Target, a hemerythrin-like domain-containing protein from Rhodospirillales: MSIAWDEALAVGDPSIDADHRRMIVLIAELEAAAGGEIDCAAIGRTLRDLAALCREHFAREEALQQAVGFPETEAHRTAHDMLLKRLDSVLAHYSEGGDEVRTGIVRTLGDSLATWLVSHIVNNDMEFKPYVATAG

Starting design, a 93-residue minibinder: ETRAQQALRIVRRLRRRYAGRGGGPELFIEDFARAVRANGYTPREIAAALFALEDNDDEFNRRALDYLRANAADDEVLRQIDFIFRILFGPPQ

Computed backbone of the complex, before any changes:
């Protein structure tokens, strides 16, 4: 099943929710690419866009957590840094690898990122959802 | 819920049990093996779960890889396991 937006995923902050919606679009593009002929240049752009969006998104989340006094910001920052490191490594493999490596990334990464995003929203972002409601 | 999301819940539980009990990697591998066999998770599903695991580290990841390699049904599966882990977790060659 491809990842799709569901209102139950909403945190309640317009900027954060917009980020999550855009991440879903990009991840769904990766999932769709795994099922057909692979346009390596287009997928490369999708991967770069996703990595940039994740970096900007994590900065926004961390700033919001700080602004509302959320107590678990260090753990979230560490988890964010780990994902960004993994994305940078995947991008390097995609850029430097041949067709087999690029195809393997396309066939594998969509499910990995979809799994990550759902866990990120459900297990991390829901912890600070009450703080967003009182701040907003 | 996808099979990778189910695998993530299990792996997360095992990760926390391993860290919280002070048990060695061998206790993790036995519980991990039991979960994989009971549910029939593919190497791709396990790798997706490990990719998503927020408190993962290199040693935990390596132990999971060692198990999958040791229990690969044939050389094709073994090559798939090594390839998947290299592209998701390994340094560029």

The site is a helical face of the target, running roughly from T78 to N123. At the start, the binder's helix 1 rests on target T115, helix 3 sets F51 among target L83, L109 and L113, and helix 5 and the tail lie near target H93 and I105. Below, residues belong to the binder unless marked as the target's. All structures are predicted, and every verdict on binding is computed from them rather than measured.

Each variant is compared with the working design, the best so far, which is at first the starting design.

Q: Does the variant with P43L and R44S, both in helix 3, hold onto the target as well as before?

A: No, it is predicted to hold on less well. Position 43 has no steady contact as either proline or leucine. R44 hydrogen-bonds to the backbone of target R107, whereas the short serine makes no lasting contact. That lost reach is a plausible cause, though the two changes are not tested apart.

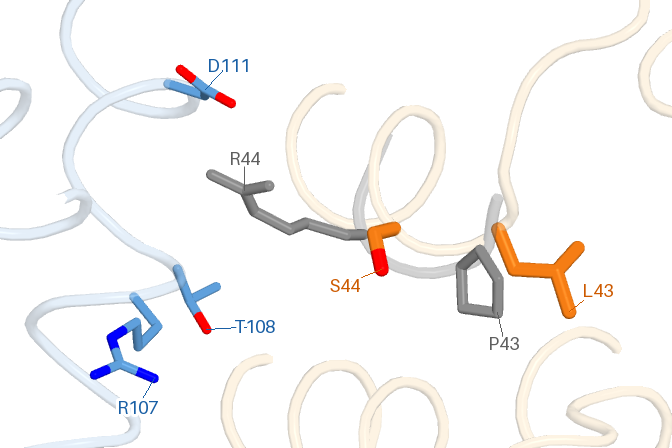
R44S and P43L near target R107, T108 and D111, with old side chains gray, new ones orange and target residues blue. In every panel, a dashed line is a polar contact in that particular model; the discussion ignores those that don't recur across predictions.

Q: Is there any binding benefit from E54L, in the loop after helix 3?

A: None. It is a large predicted liability. The glutamate lies against target A79, while the leucine lies against target R86 in a shifted pose, and L88 leaves target T108. A negative charge may suit this loop, so near a target arginine, better than a greasy side chain does.

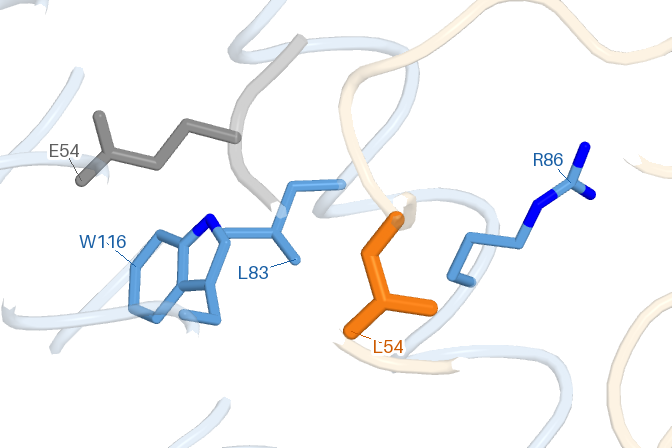
E54L near target L83, R86 and W116, with the old binder laid onto the new pose.

Q: Does pairing R44F in helix 3 with I87E in helix 5 improve binding, or is it a liability?

A: It is a predicted liability. F44 rests on target T108 but cannot make the arginine's hydrogen bond to target R107. E87 hydrogen-bonds to target H93 but gives up the isoleucine's packing on target G104 and I105. Either trade could be costly, since one removes a hydrogen-bond donor and the other brings charge to a nonpolar patch.

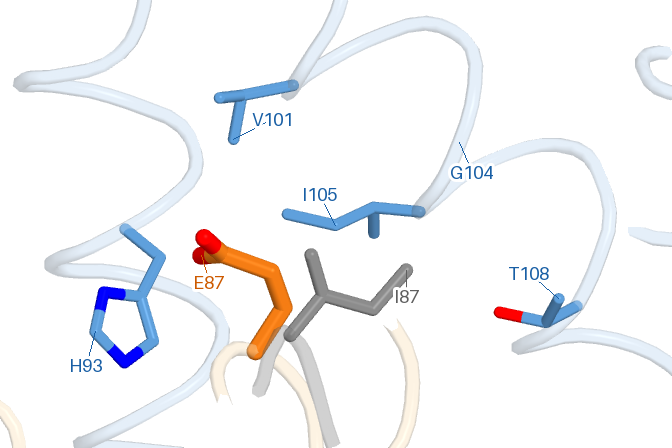
I87E near target H93, V101, G104, I105 and T108.

Q: Would F51L in helix 3, with F89Y in helix 5, likely compromise the binder's hold?

A: Yes, the model indicates a weaker hold. F51 lies against target L83, R86, L109, S112 and L113. Here the leucine packs only on target S112, while keeping the backbone hydrogen bond to target R86. Y89 merely grazes that arginine, on which F89 rests. Packing thins at both positions, so neither change can take the blame alone.

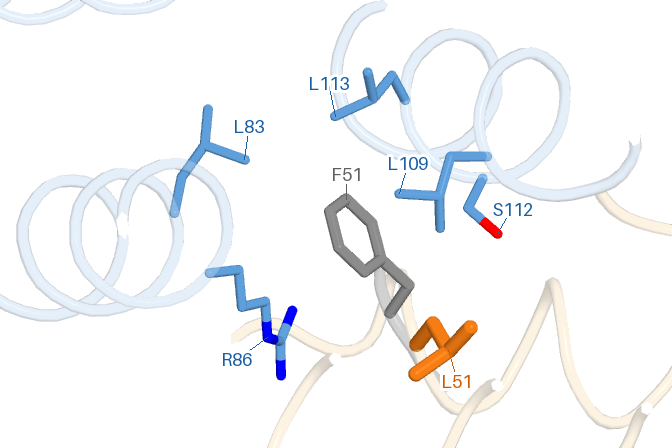
F51L near target L83, R86, L109, S112 and L113.

Q: Is the Q5N variant, changed in helix 1, predicted to bind more strongly?

A: No, it is predicted to bind more weakly. Q5 rests on target T115, but asparagine, one carbon shorter, only brushes target T115, V118 and S119. Nearby L8 also loses target T115. The shorter side chain may leave this helix less well seated.

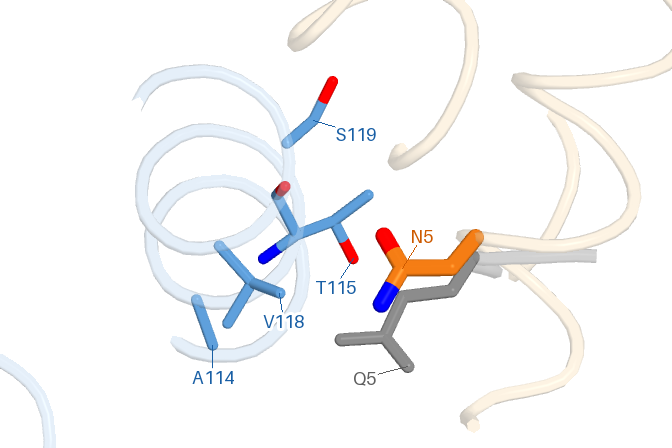
Q5N near target A114, T115, V118 and S119.

Q: Is this binder improved by F51L together with N56D, in the loop after helix 3?

A: It appears not; predicted binding worsens sharply. Beforehand, F51 is well packed and N56 lightly touches target M82 and R86. The variant cannot be placed on the target with confidence, so there are no new contacts to explain the result or to separate the smaller side chain from the added charge.

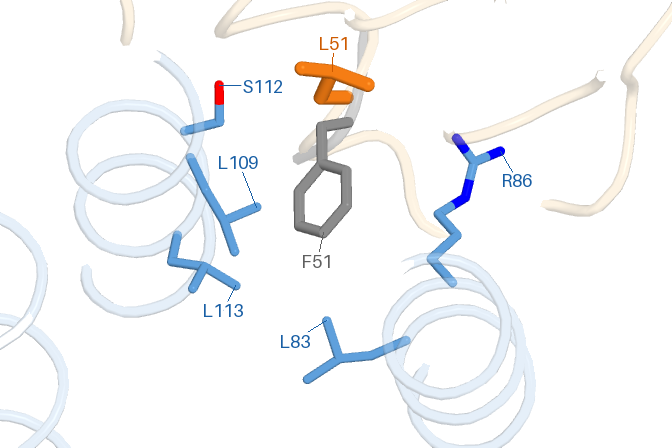
F51L near target L83, R86, L109, S112 and L113.

Q: Does the A4V variant, changed in helix 1, hold onto the target as well as before?

A: No, its predicted hold is far weaker. Alanine and valine both sit against target T115, so the local contact explains little. Farther off, F51 trades target L83 for V90, and L88 loses target T108. Valine is branched and less suited to helices than alanine, which might disturb how the binder sits.

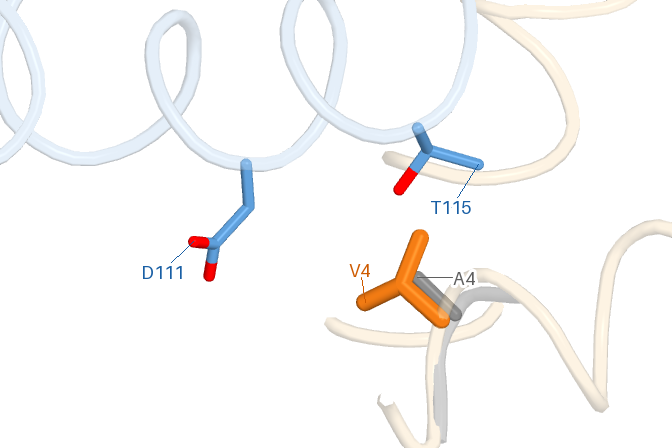
A4V near target D111 and T115.

Q: Is there any binding benefit from L88Y with F89W, at the end of helix 5?

A: Yes, a predicted benefit. L88 lies on target T108, whereas Y88 packs on target R86 and V90, and its backbone hydrogen-bonds to target S89. W89 keeps the phenylalanine's contact with target R86. Broad aromatic rings pack well against arginine, which may explain the gain, though the credit belongs to the pair.

Helix 3 also gains contacts, with A47 on target T108, F51 on target L87 and a backbone hydrogen bond from A48 to target S112. Meanwhile L8 and R12 in helix 1 let go of the target. This variant becomes the working design, and both changes carry forward.

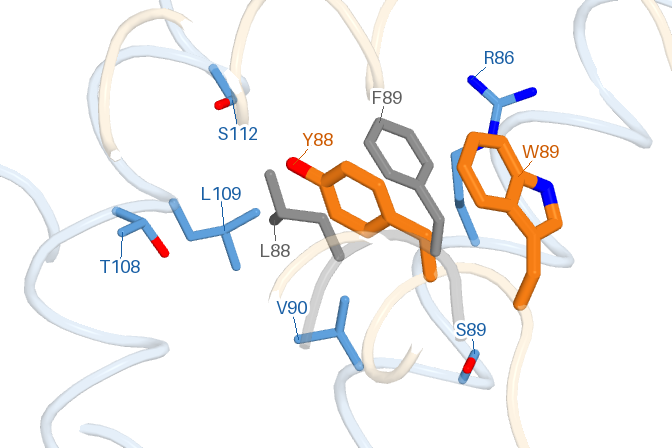
L88Y and F89W near target R86, S89, V90, T108, L109 and S112.

Q: Does combining L50Q in helix 3 with I87A in helix 5 improve binding, or is it a liability?

A: It is a severe liability in the prediction. Position 50 only skims target R86 with either side chain. In the working design, I87 packs on target H93 and I105 and makes backbone hydrogen bonds to target S89 and V90. Alanine loses those bonds and hardly reaches the surface. The missing nonpolar bulk is the likelier cause, although L50Q may contribute.

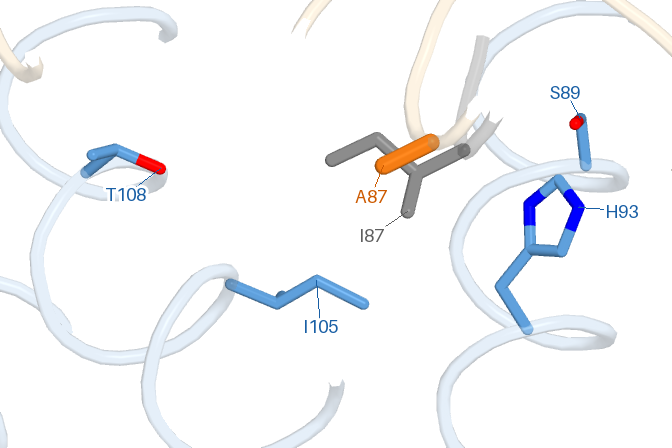
I87A near target S89, H93, I105 and T108.

Q: Would A47N, in helix 3, likely compromise the binder's hold?

A: Yes, the modelled hold loosens. A47 packs on target T108, and its backbone hydrogen-bonds to target S112. Asparagine keeps the packing and hydrogen-bonds to both residues, but R44 loses its bond to target R107. Polar groups must shed water to enter an interface, and the new bonds may not repay that cost.

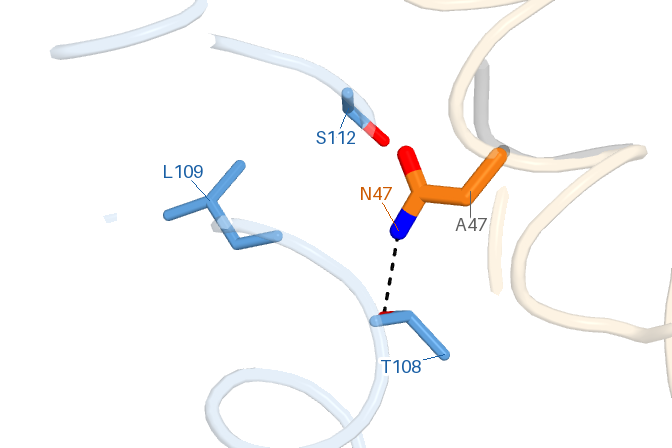
A47N near target T108, L109 and S112.

Q: Is the variant with R44K in helix 3 and P92M in the tail predicted to bind more strongly?

A: No, it appears comparable. In the working design R44 forms a salt bridge with target D111. Lysine keeps that bridge and packs on the aspartate, though the bond to target R107 goes. M92 covers target A92, H93 and E96, as the proline does. Preserving the charge and the packing may be enough. Neither change is kept.

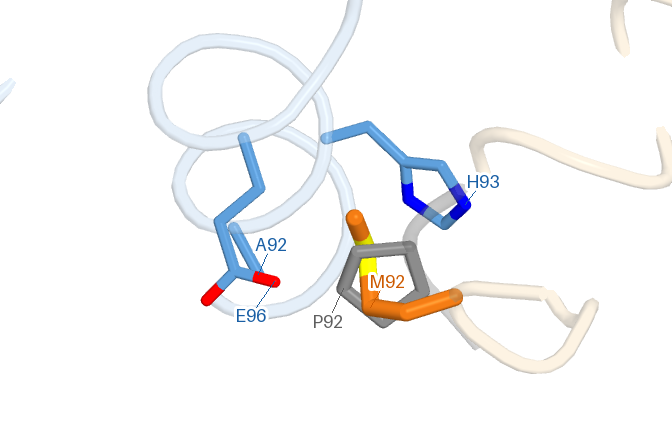
P92M near target A92, H93 and E96.

Q: Is this binder improved by R86F, in its own helix 5?

A: It appears not; predicted binding falls steeply. The binder's R86 packs on target H93 and hydrogen-bonds to it through the backbone. Phenylalanine keeps only the packing, and in helix 3, A48 loses its bond to target S112 and F51 loses target L87. The side chain may help position the backbone, with effects across the interface.

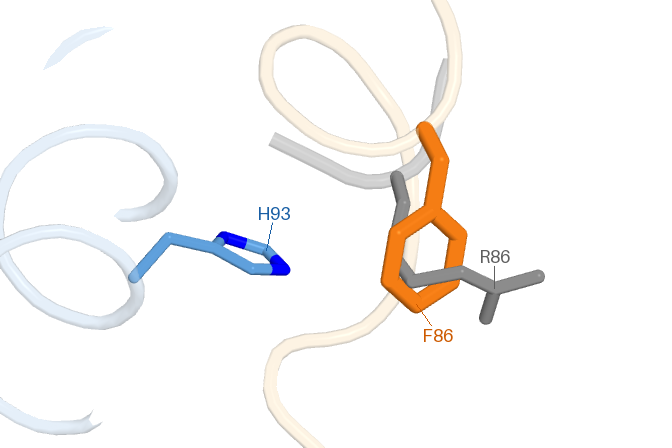
The binder's R86F beside target H93.

Q: Does the variant with A52I in helix 3 and G90N in the tail hold onto the target as well as before?

A: No, it is expected to hold on much less well. A52 scarcely meets target R86, while isoleucine packs on target T115 and W116. N90 keeps the glycine's backbone bond to target H93. However, the pose shifts, Y88 leaves target R86 and F51 leaves target L87. Added bulk at 52 or lost flexibility at 90 could be responsible.

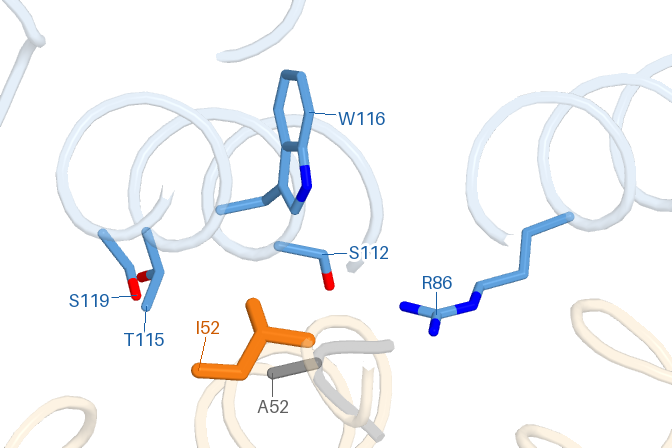
A52I near target R86, S112, T115, W116 and S119.

Q: Is there any binding benefit from L50H, in helix 3?

A: None. The prediction makes it a major liability. Histidine packs on target R86, which leucine only grazes, but A48 comes away from target S112 and F51 from target L87. The polar ring may unseat helix 3, costing more than its new contact provides.

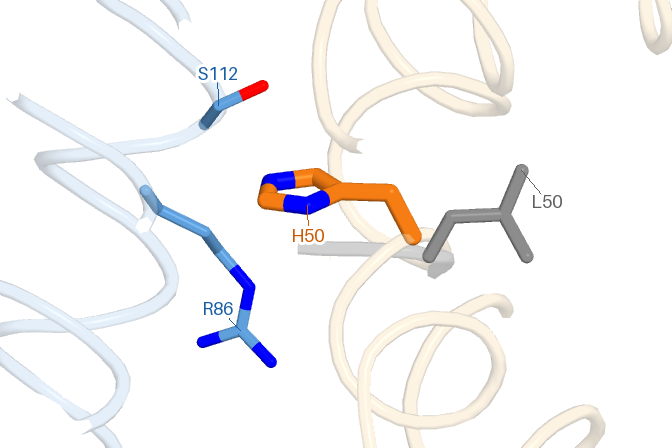
L50H near target R86 and S112.

Q: Does I87S, in helix 5, improve binding, or is it a liability?

A: It is a large computed liability. Serine loses the isoleucine's packing on target H93 and I105 and its backbone bonds to target S89 and V90, leaving only glancing contacts. The binder's R86 also loses its bond to target H93. This change comes alone, so it supports what the alanine and glutamate variants suggest: the patch favors a sizeable nonpolar side chain.

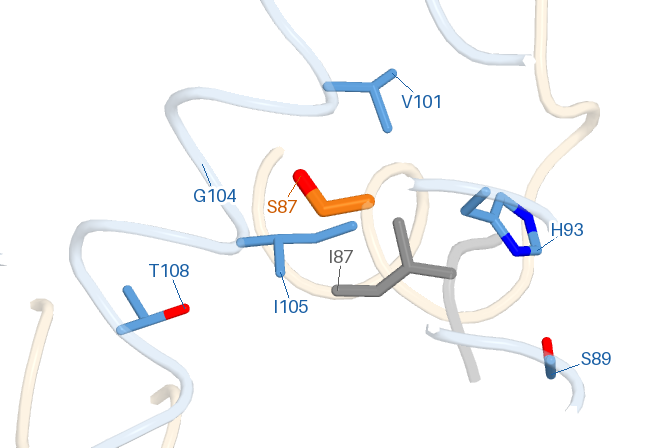
I87S near target S89, H93, V101, G104, I105 and T108.

Q: Would L53Q, in the loop after helix 3, with R86M in helix 5 likely compromise the binder's hold?

A: Yes, a weaker hold is predicted. Q53 keeps the leucine's backbone bond to target R86. M86 still packs on target H93 but lacks the arginine's backbone bond to it, and A47, A48 and F51 lose the same contacts as with R86F. That resemblance points toward position 86, without clearing L53Q.

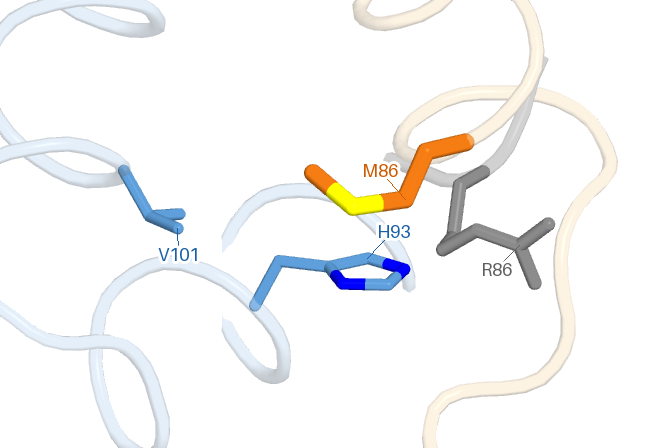
The binder's R86M near target H93 and V101.

Q: Is the variant with F51L alone, in helix 3, predicted to bind more strongly?

A: Yes, in the model it binds more strongly. Leucine gives up the phenylalanine's contacts with target L87 and L109, but still packs on target L83, R86, S112, L113 and W116 and keeps the backbone bond to target R86. R44 gains packing on target D111, and A48 on target T115. A smaller nonpolar side chain may let helix 3 settle more comfortably.

The earlier F51L variants each carry a second change and lack Y88 and W89, so either difference could explain their poorer results. F51L is kept in the working design.

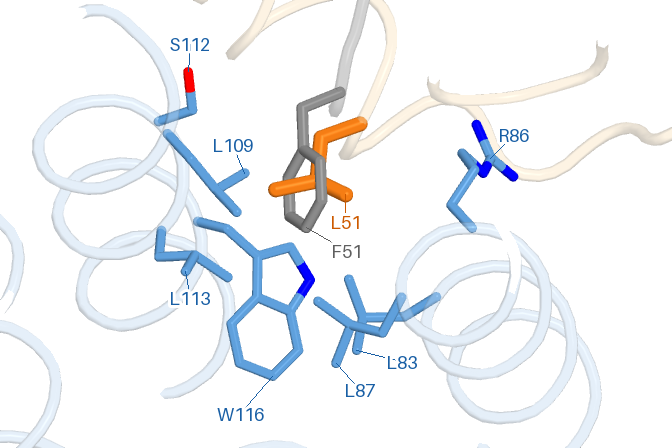
F51L near target L83, R86, L87, L109, S112, L113 and W116.

The best design overall carries F51L, L88Y and F89W. Its interface is modelled with confidence, and it is predicted to bind far better than the starting design.

Final design: ETRAQQALRIVRRLRRRYAGRGGGPELFIEDFARAVRANGYTPREIAAALLALEDNDDEFNRRALDYLRANAADDEVLRQIDFIFRIYWGPPQ

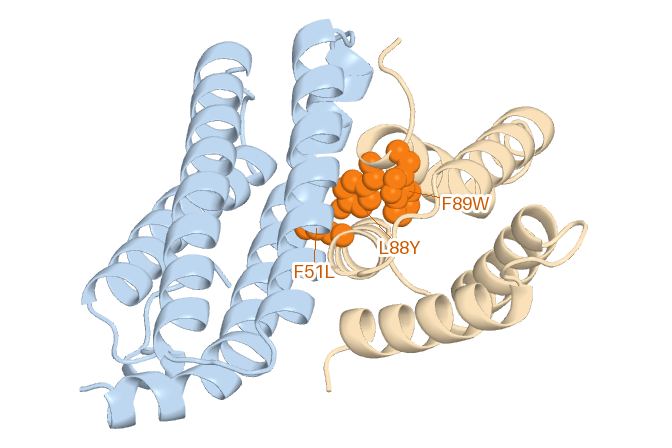
The whole final complex, with the target pale blue, the binder pale orange and side chains that differ from the start as orange spheres.

The predictions favor an interface carried by helices 3 and 5 and the tail. Position 51 suits a nonpolar side chain against target L83, L113 and W116, with leucine preferred once Y88 and W89 are present. Those two aromatic residues are favored as a pair against target R86. Position 87 does best with isoleucine on target H93 and I105, position 86 with arginine beside target H93, and position 44 with a long, positive side chain near target D111.

The predictions argue against small or charged residues at 87, nonpolar replacements at 86 or 54, and larger polar groups at 47 or 50. A4V and Q5N are also unfavorable on the starting design. Above all, a new contact is not expected to help if it unsettles the packing and backbone hydrogen bonds around it.